User: The target is a Hyphomicrobiales pyridoxamine 5'-phosphate oxidase putative domain-containing protein.

Target sequence: MADALFFGGVLDRNLADFIESPVMQIVGTSGPSRQPEVARAAGAWSENSNSLHLVVSAWQWPQTITNLRDNGRIAVTFARPSDYVSYQIKGVATLRAASGAERERSSRYVAAMISVLMKLGVMPEMASPWFTNKDPVLVAVEVASVFVQTPGARAGTRL

Starting minibinder: ELEILKFIRERLEEEDNDYAKKMRKEVDEFLREFEKYKGSDEQKRLFKLYKLNLIADLSTFRNYDGVDLNEENRKLSSEIIEILLKV

The two are predicted to dock like this:
């Protein structure tokens, strides 16, 4: 089956464009006893209509990487910082080393995100600790569901 | 801004569960950094970043099945998000 013709795929063009824009990328995982862990991704893109790739720093977020290796359960929230438009993607993750090209793509995301936040009044030195791609891991997510998470009455609505 | 973060911290302290403890630690970190910039324009800019991050983190776990989150904690998360959006 060709990637371009996934019937029932959840990552349509509009959602993929949003995911790939400079939005905040929040990674939720849980440990063996369901202990919550929150991290940040440093770049994300739609590989196809059912597959999401993220770059996550193992240096900054070692417990998140440990959780994903243990059980693969992941929720990723994408939030536009200007207006809080947000979507959450849930799925099952597998991990590999990020390629050189994927690290470069991650670095472009970090620069774009810092620039967006600066225009919103956040100084780069305050923002930069949140966007690290040292020791980058590629997190490949098989997408199971997408939810609206924009604050308000529709938050939690499955698409 | 500072008083809102303190109120949120106190609200989270009333809960004895792993989710509330995790969110409380995040707010404590924000309070420490927020105090370093007291009386400056940088403090207002820092609050914008913390507001964004806290809303995003609460939203992430409010709808995540991988943690033991009961109805009370979902309501608490929504309450805190509503408080933050008013500022």
């Amino acid at each position: 089956m060709a990637d371009a013709l996934f019937f029932g795929g959840v990552l349509d063009r509009n959602l993929a464009d949003f995911i790939e824009s400079p939005v905040m990328q929040i990674v939720g995982t849980s440990g063996p006893s369901r202990q919550p862990e929150v991290a940040r991704a440093a770049g994300a893109w739609s590989e196809n209509s059912n597959s999401l790739h993220l770059v996550v720093s193992a240096w900054q977020w070692p417990q998140t990487i440990t959780n994903l290796r243990d059980n693969g359960r992941i929720a990723v929230t994408f939030a536009r910082p200007s207006d809080y438009v947000s979507y959450q993607i849930k799925g099952v993750a597998t991990l590999r080393a990020a390629s050189g090209a994927e690290r470069e793509r991650s670095s472009r995301y970090v620069a774009a995100m810092i620039s967006v936040l600066m225009k919103l009044g956040v100084m780069p030195e305050m923002a930069s600790p949140w966007f690290t791609n040292k020791d980058p891991v590629l997190v490949a997510v098989e997408v199971a569901s997408v939810f609206v998470q924009t604050p308000g009455a529709r938050a939690g609505t499955r698409l | 801004e500072l008083e809102i973060l303190k109120f949120i911290r106190e609200r989270l302290e009333e809960e004895d569960n792993d989710y509330a403890k995790k969110m409380r630690k995040e707010v404590d970190e924000f309070l420490r950094e927020f105090e370093k910039y007291k009386g400056s324009d940088e403090q207002k800019r820092l609050f914008k970043l913390y507001k964004l991050n806290l809303i995003a983190d609460l939203s992430t776990f409010r709808n995540y099945d991988g943690v033991d989150l009961n109805e009370e904690n979902r309501k608490l998360s929504s309450e805190i998000i509503e408080i933050l959006l008013k500022v």

Expert: All structures and outcomes here come from computed predictions rather than measurements.

User: Binder Asp57 pairs with target Arg40, Asn63 hydrogen-bonds to target Gln88, and Leu85 touches target Tyr84 and Pro151. Are D57W, N63K and L85Q likely to hurt?

Expert: Yes, predicted binding falls sharply. The Arg40, Gln88 and Tyr84 contacts disappear, though no single substitution can be blamed.

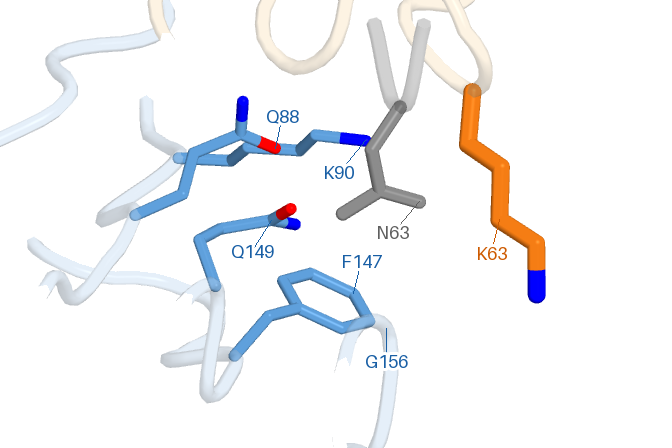
N63K near target Gln88 and Lys90, with the old side chain gray, the new orange and target residues blue. Here and below, any dashes link polar atoms that lie close in one sampled model; the text goes by what most predictions agree on, which may be fewer bonds.

User: Binder Asp18 grazes target Gln35 and Pro36. Is binding lost with D18L?

Expert: No, it is predicted to hold. Leucine also only skims the surface, suggesting a peripheral position. The starting design remains the parent.

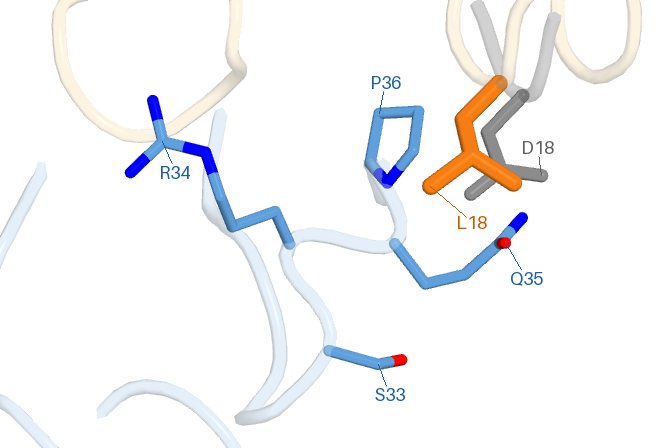
D18L beside target Gln35 and Pro36.

User: Binder Ile55 rests on target Tyr84. Which way does I55F move binding?

Expert: Neither way appreciably, as modelled. Phenylalanine additionally reaches target Ser86 and Pro151 without evident benefit, and is not kept.

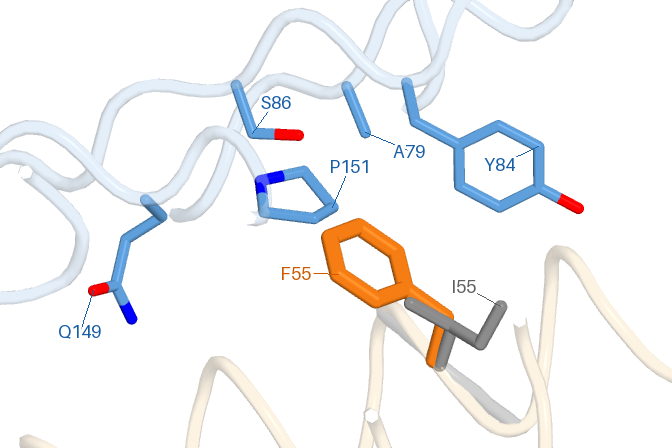
I55F beside target Tyr84, Ser86 and Pro151.

User: Binder Glu42 touches target Met123 and Met126, Ala56 target Ile26, and Leu85 target Tyr84. Predict the consequence of E42R, A56K and L85I.

Expert: Probably much weaker engagement. Arginine pairs with target Glu125, but isoleucine loses Tyr84, and lysine brings charge among the target's nonpolar Met24, Ile26 and Ala79, which may be costly.

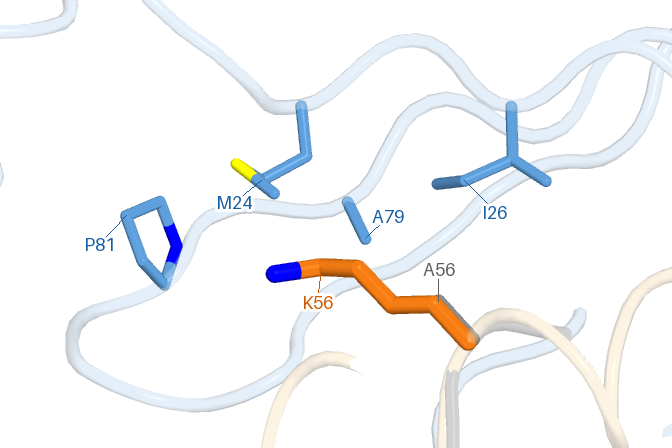
A56K among target Met24, Ile26 and Ala79.

User: Binder Tyr19 grazes target Pro36, Asn53 hydrogen-bonds to target Arg40, and Tyr64 covers target Gly28 and Ala75. Would Y19E, N53E and Y64L be an upgrade?

Expert: No, a large predicted downgrade. The binder cannot be placed reliably, so contacts offer no explanation.

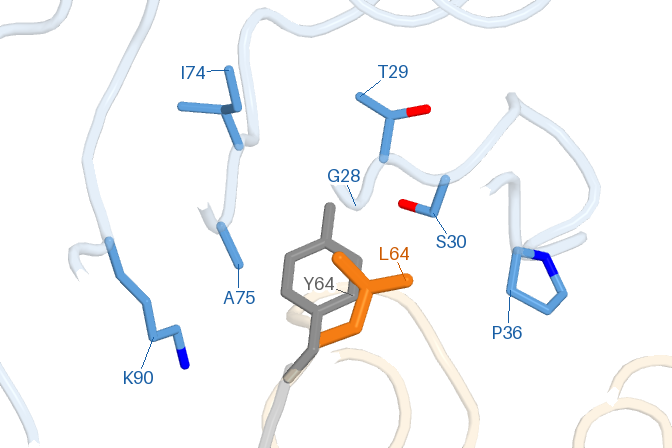
Y64L with target Gly28, Thr29 and Ala75.

User: Binder Lys22 pairs with target Glu37, Glu42 touches target Met126, and Arg45 target Gly121. Are K22Y, E42S and R45Q likely to hurt?

Expert: No, they should help, and this variant becomes the parent. Tyrosine lies along target Pro36 to Val38, hydrogen-bonding to Val38's backbone. Glutamine bonds to target Met123's backbone, while serine makes little contact. Either new bond may contribute.

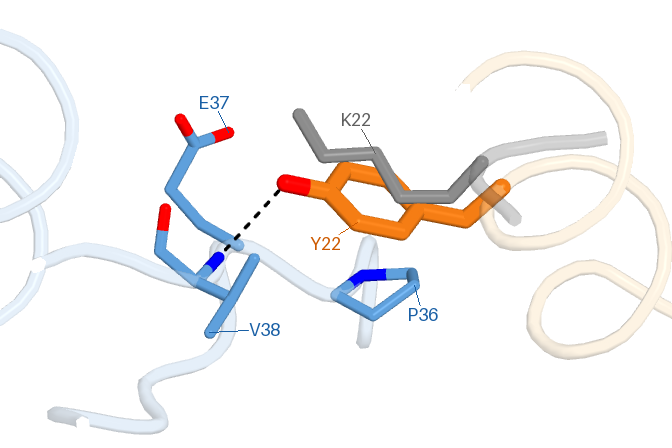
K22Y beside target Pro36, Glu37 and Val38.

User: Binder Leu52 contacts target Met24, Pro81 and Tyr84, Ile55 shares Tyr84, and Glu82 has no steady partner. Is binding lost with L52E, I55M and E82F?

Expert: Yes, predicted binding declines steeply. Methionine keeps Tyr84 and phenylalanine stays unengaged, but glutamate loses Met24. Its charge probably suits this hydrophobic patch poorly.

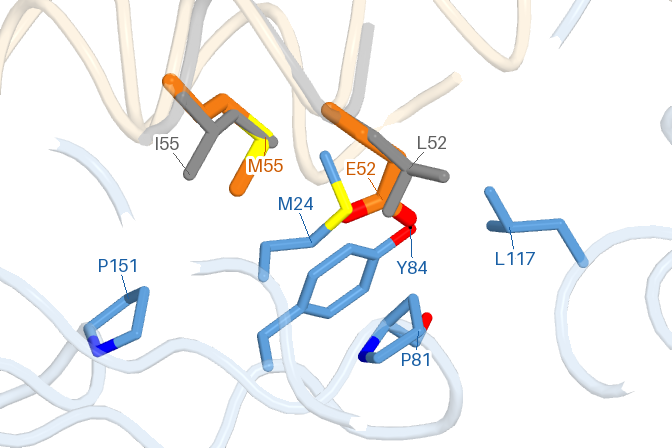
L52E and I55M near target Met24, Pro81 and Tyr84.

User: Binder Tyr22 and Gln45 bond to the target's backbone, and Leu52 occupies that patch. Which way do Y22K, Q45S and L52I move binding?

Expert: No clear shift is predicted, so the parent stays. Lysine regains target Glu37, serine bonds to target Gly121 and Met123, and isoleucine preserves the hydrophobic contacts, apparently an even trade.

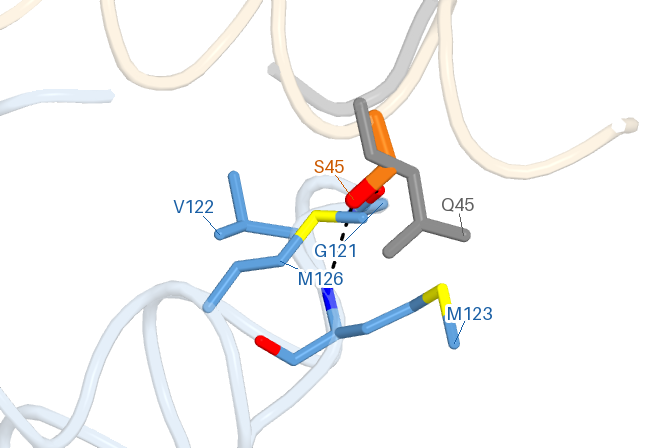
Q45S beside target Gly121 and Met123.

User: Binder Asn53 meets target Arg40, Ile55 target Tyr84, and Phe61 target Pro36 to Val38. Predict the consequence of N53D, I55V and F61V.

Expert: Probably far weaker engagement. Aspartate forms a salt bridge with Arg40, but binder Val55 loses Tyr84 and Val61 retains only Pro36. The smaller side chains may leave gaps.

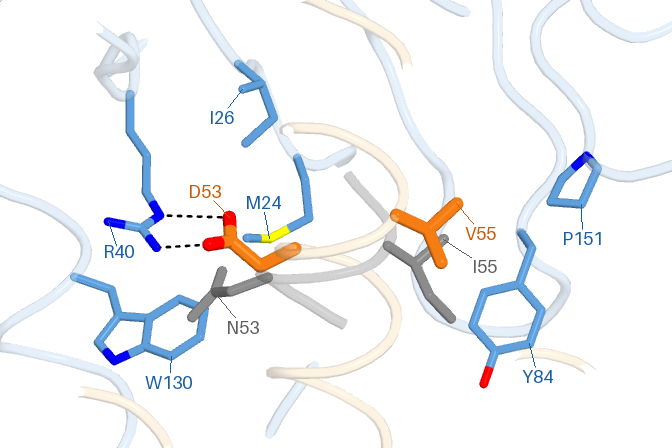
N53D and I55V near target Arg40, Tyr84 and Trp130.

User: Binder Tyr50 grazes target Trp130, Ser59 bonds to target Gln149, and Tyr64 covers target Gly28, Thr29 and Ala75. Would Y50H, S59D and Y64R be an upgrade?

Expert: No, a large computed downgrade. Histidine meets Trp130 and aspartate bonds to Gln149, but arginine makes only a backbone hydrogen bond with target Lys90. Losing the loop's packing plausibly matters.

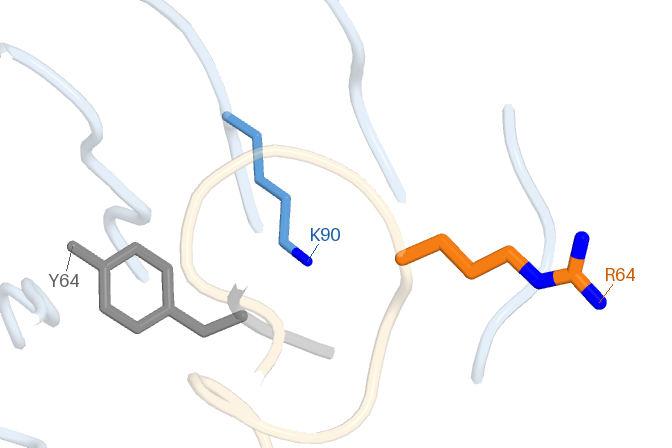
Y64R near target Lys90, with the old binder overlaid on the new pose.

User: Binder Gln45 contacts target Met123 and Met126. Is Q45P likely to hurt?

Expert: No, it should help, and it is carried forward. Proline settles against target Leu120 and Gly121. Its rigid ring may suit this early part of the helix, though contacts also shift elsewhere.

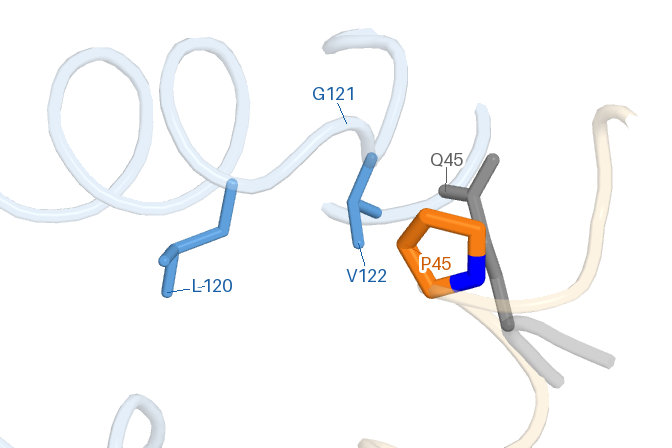
Q45P near target Leu120 and Gly121, with the old binder overlaid on the new pose.

User: Binder Leu85 now touches only target Pro151. Is binding lost with L85F?

Expert: Yes, predicted binding declines. Phenylalanine adds target Tyr84, but binder Leu52 loses target Ala79, so the larger ring may disturb neighboring packing.

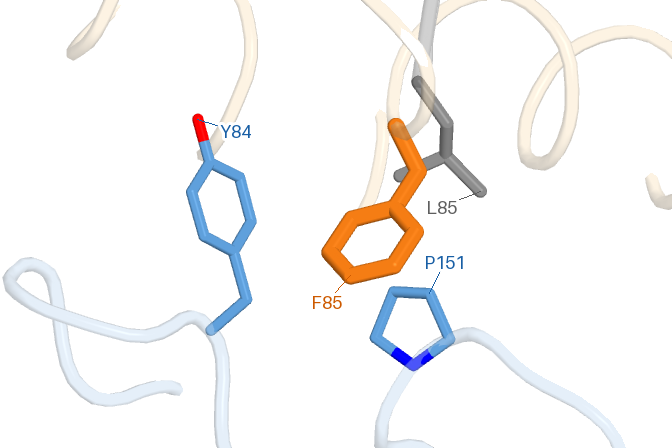
L85F beside target Tyr84 and Pro151.

User: Binder Asn17 has no steady partner, Asp57 pairs with target Arg40, and Tyr64 hydrogen-bonds to target Ser30 and Arg73. Which way do N17S, D57I and Y64L move binding?

Expert: Upward, as modelled, giving a new parent. Serine stays unengaged, isoleucine rests on target Val38, and leucine covers target Gly28, Thr29, Ile74 and Ala75. Nonpolar packing may outweigh the lost polar bonds, but the individual effects are unresolved.

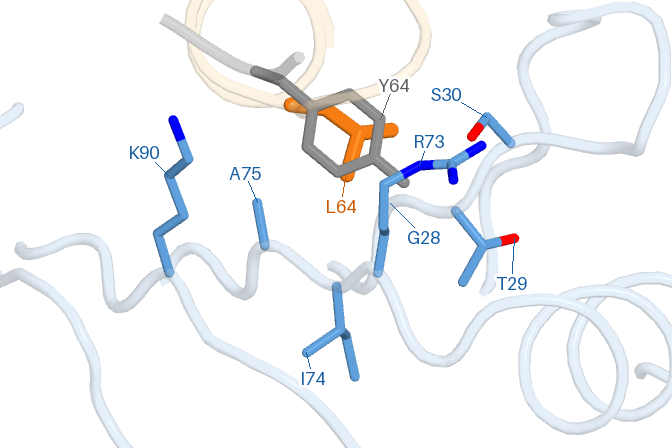
Y64L among target Gly28, Thr29, Ile74 and Ala75.

User: Binder Tyr22 bonds to target Val38, Asn53 to target Arg40, and Ser59 to target Gln88. Predict the consequence of Y22K, N53E and S59Q.

Expert: Probably no change, and the parent stays. Lysine pairs with target Glu37, glutamate with Arg40, and glutamine bonds to target Gln149's backbone. Gains and losses may cancel.

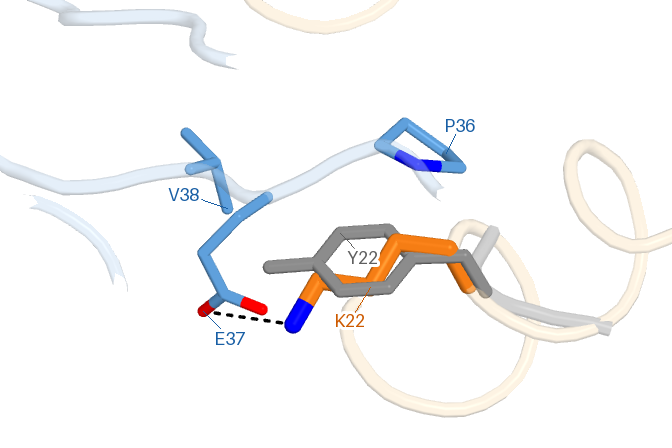
Y22K beside target Pro36, Glu37 and Val38.

User: Binder Asn53 touches target Trp130 as well as Arg40. Would N53E alone be an upgrade?

Expert: No, a predicted downgrade, despite the Arg40 salt bridge. Shielding a charge from water beside target Met24 and Trp130 may cost more than pairing returns. The previous variant's other substitutions apparently compensate.

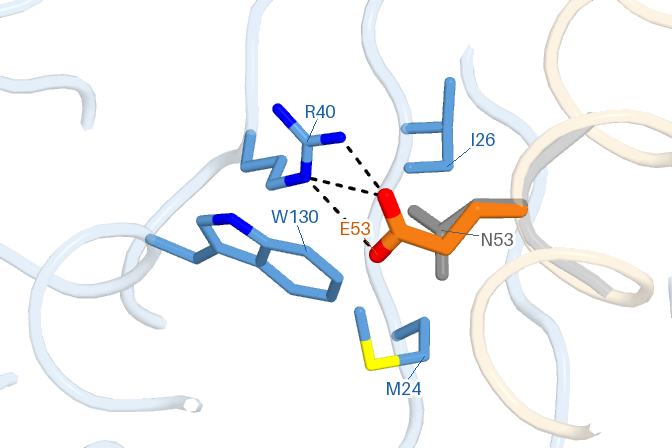
N53E among target Met24, Arg40 and Trp130.

User: Binder Met23 has no steady partner, Ser42 bonds to target Gly121, and Asn53 to target Arg40. Are M23I, S42D and N53E likely to hurt?

Expert: Yes, they are expected to. Isoleucine stays unengaged, aspartate loses the Gly121 bond, and glutamate again pairs with Arg40, perhaps at the same cost.

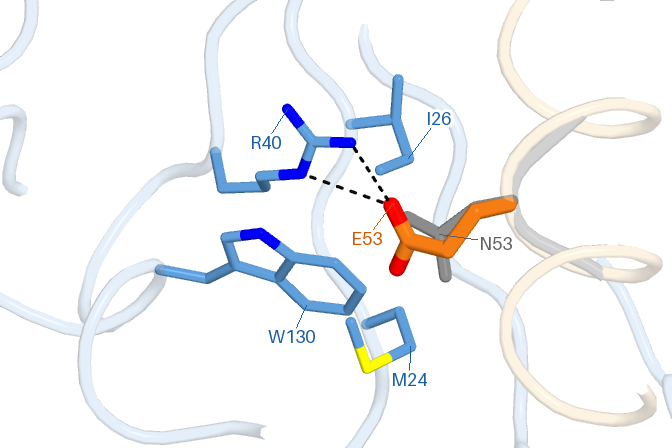
N53E near target Met24, Ile26, Arg40 and Trp130.

User: Binder Asp65 pairs with target Lys90 and makes backbone hydrogen bonds with target Ser30 and Arg73. Is binding lost with D65N?

Expert: Yes, computed binding declines. Asparagine only brushes Arg73 and Lys90, suggesting that the salt bridge helps anchor this loop.

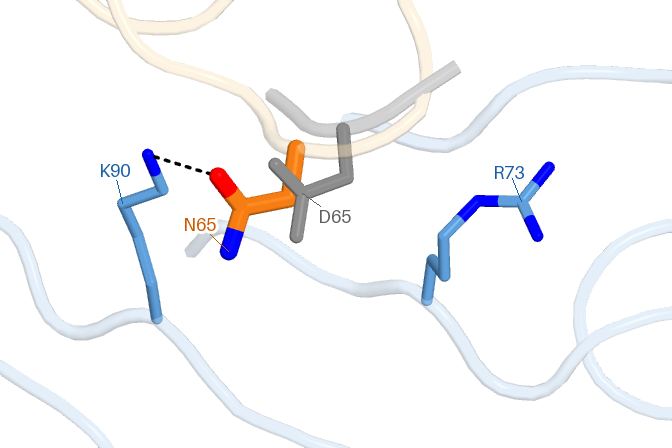
D65N beside target Arg73 and Lys90.

User: Binder Ala56 touches target Ile26 and Thr77, Phe61 target Pro36 to Val38, and Asp65 target Lys90. Which way do A56D, F61G and D65E move binding?

Expert: Sharply downward, as predicted. Aspartate pairs with target Arg40, but glycine loses the ring's contacts and glutamate scarcely meets Lys90. Negative charge alone may be insufficient at binder position 65.

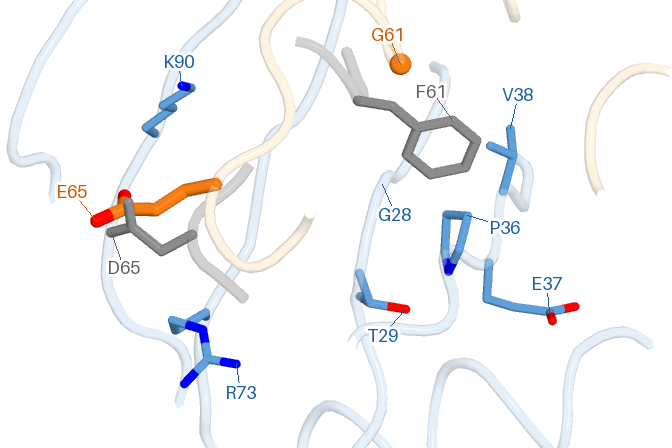
D65E and F61G near target Pro36, Val38, Arg73 and Lys90.

User: Which design comes out best?

Expert: The variant carrying N17S, K22Y, E42S, R45P, D57I and Y64L. It has a confidently modelled interface and far better predicted binding than the start.

Final sequence: ELEILKFIRERLEEEDSDYAKYMRKEVDEFLREFEKYKGSDSQKPLFKLYKLNLIAILSTFRNLDGVDLNEENRKLSSEIIEILLKV

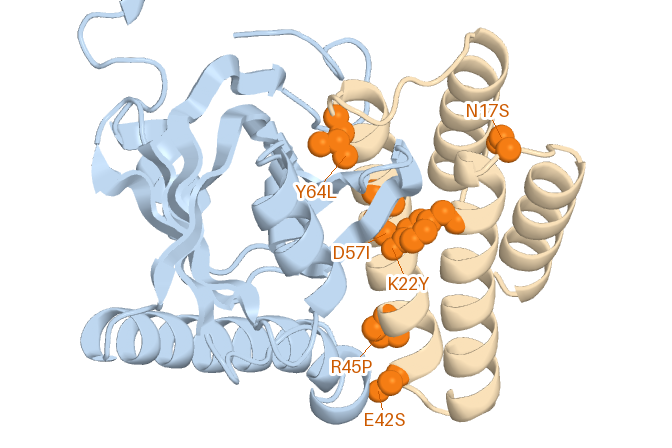
The final complex, with the target pale blue, the binder pale orange and substituted side chains as orange spheres.

User: What does this target want from a binder?

Expert: The predictions favor a largely nonpolar helix face, with binder Pro45 against target Gly121, Leu49 against target Met24 and Trp130, Leu52 against target Pro81 and Tyr84, and small Ala56 against target Ile26. Binder Ile57 and the aromatic Tyr22 and Phe61 gather around target Val38, while binder Leu64 covers target Gly28 and Ala75.

They also favor precise polar partners: neutral Asn53 for target Arg40, Asn63 for target Gln88, and short, acidic Asp65 for target Lys90.

Taken singly, Glu53, Asn65 and Phe85 in the binder are disfavored. Charge at binder positions 52, 56 or 64 and a small residue at 61 also look worth avoiding, although that evidence comes only from combined substitutions.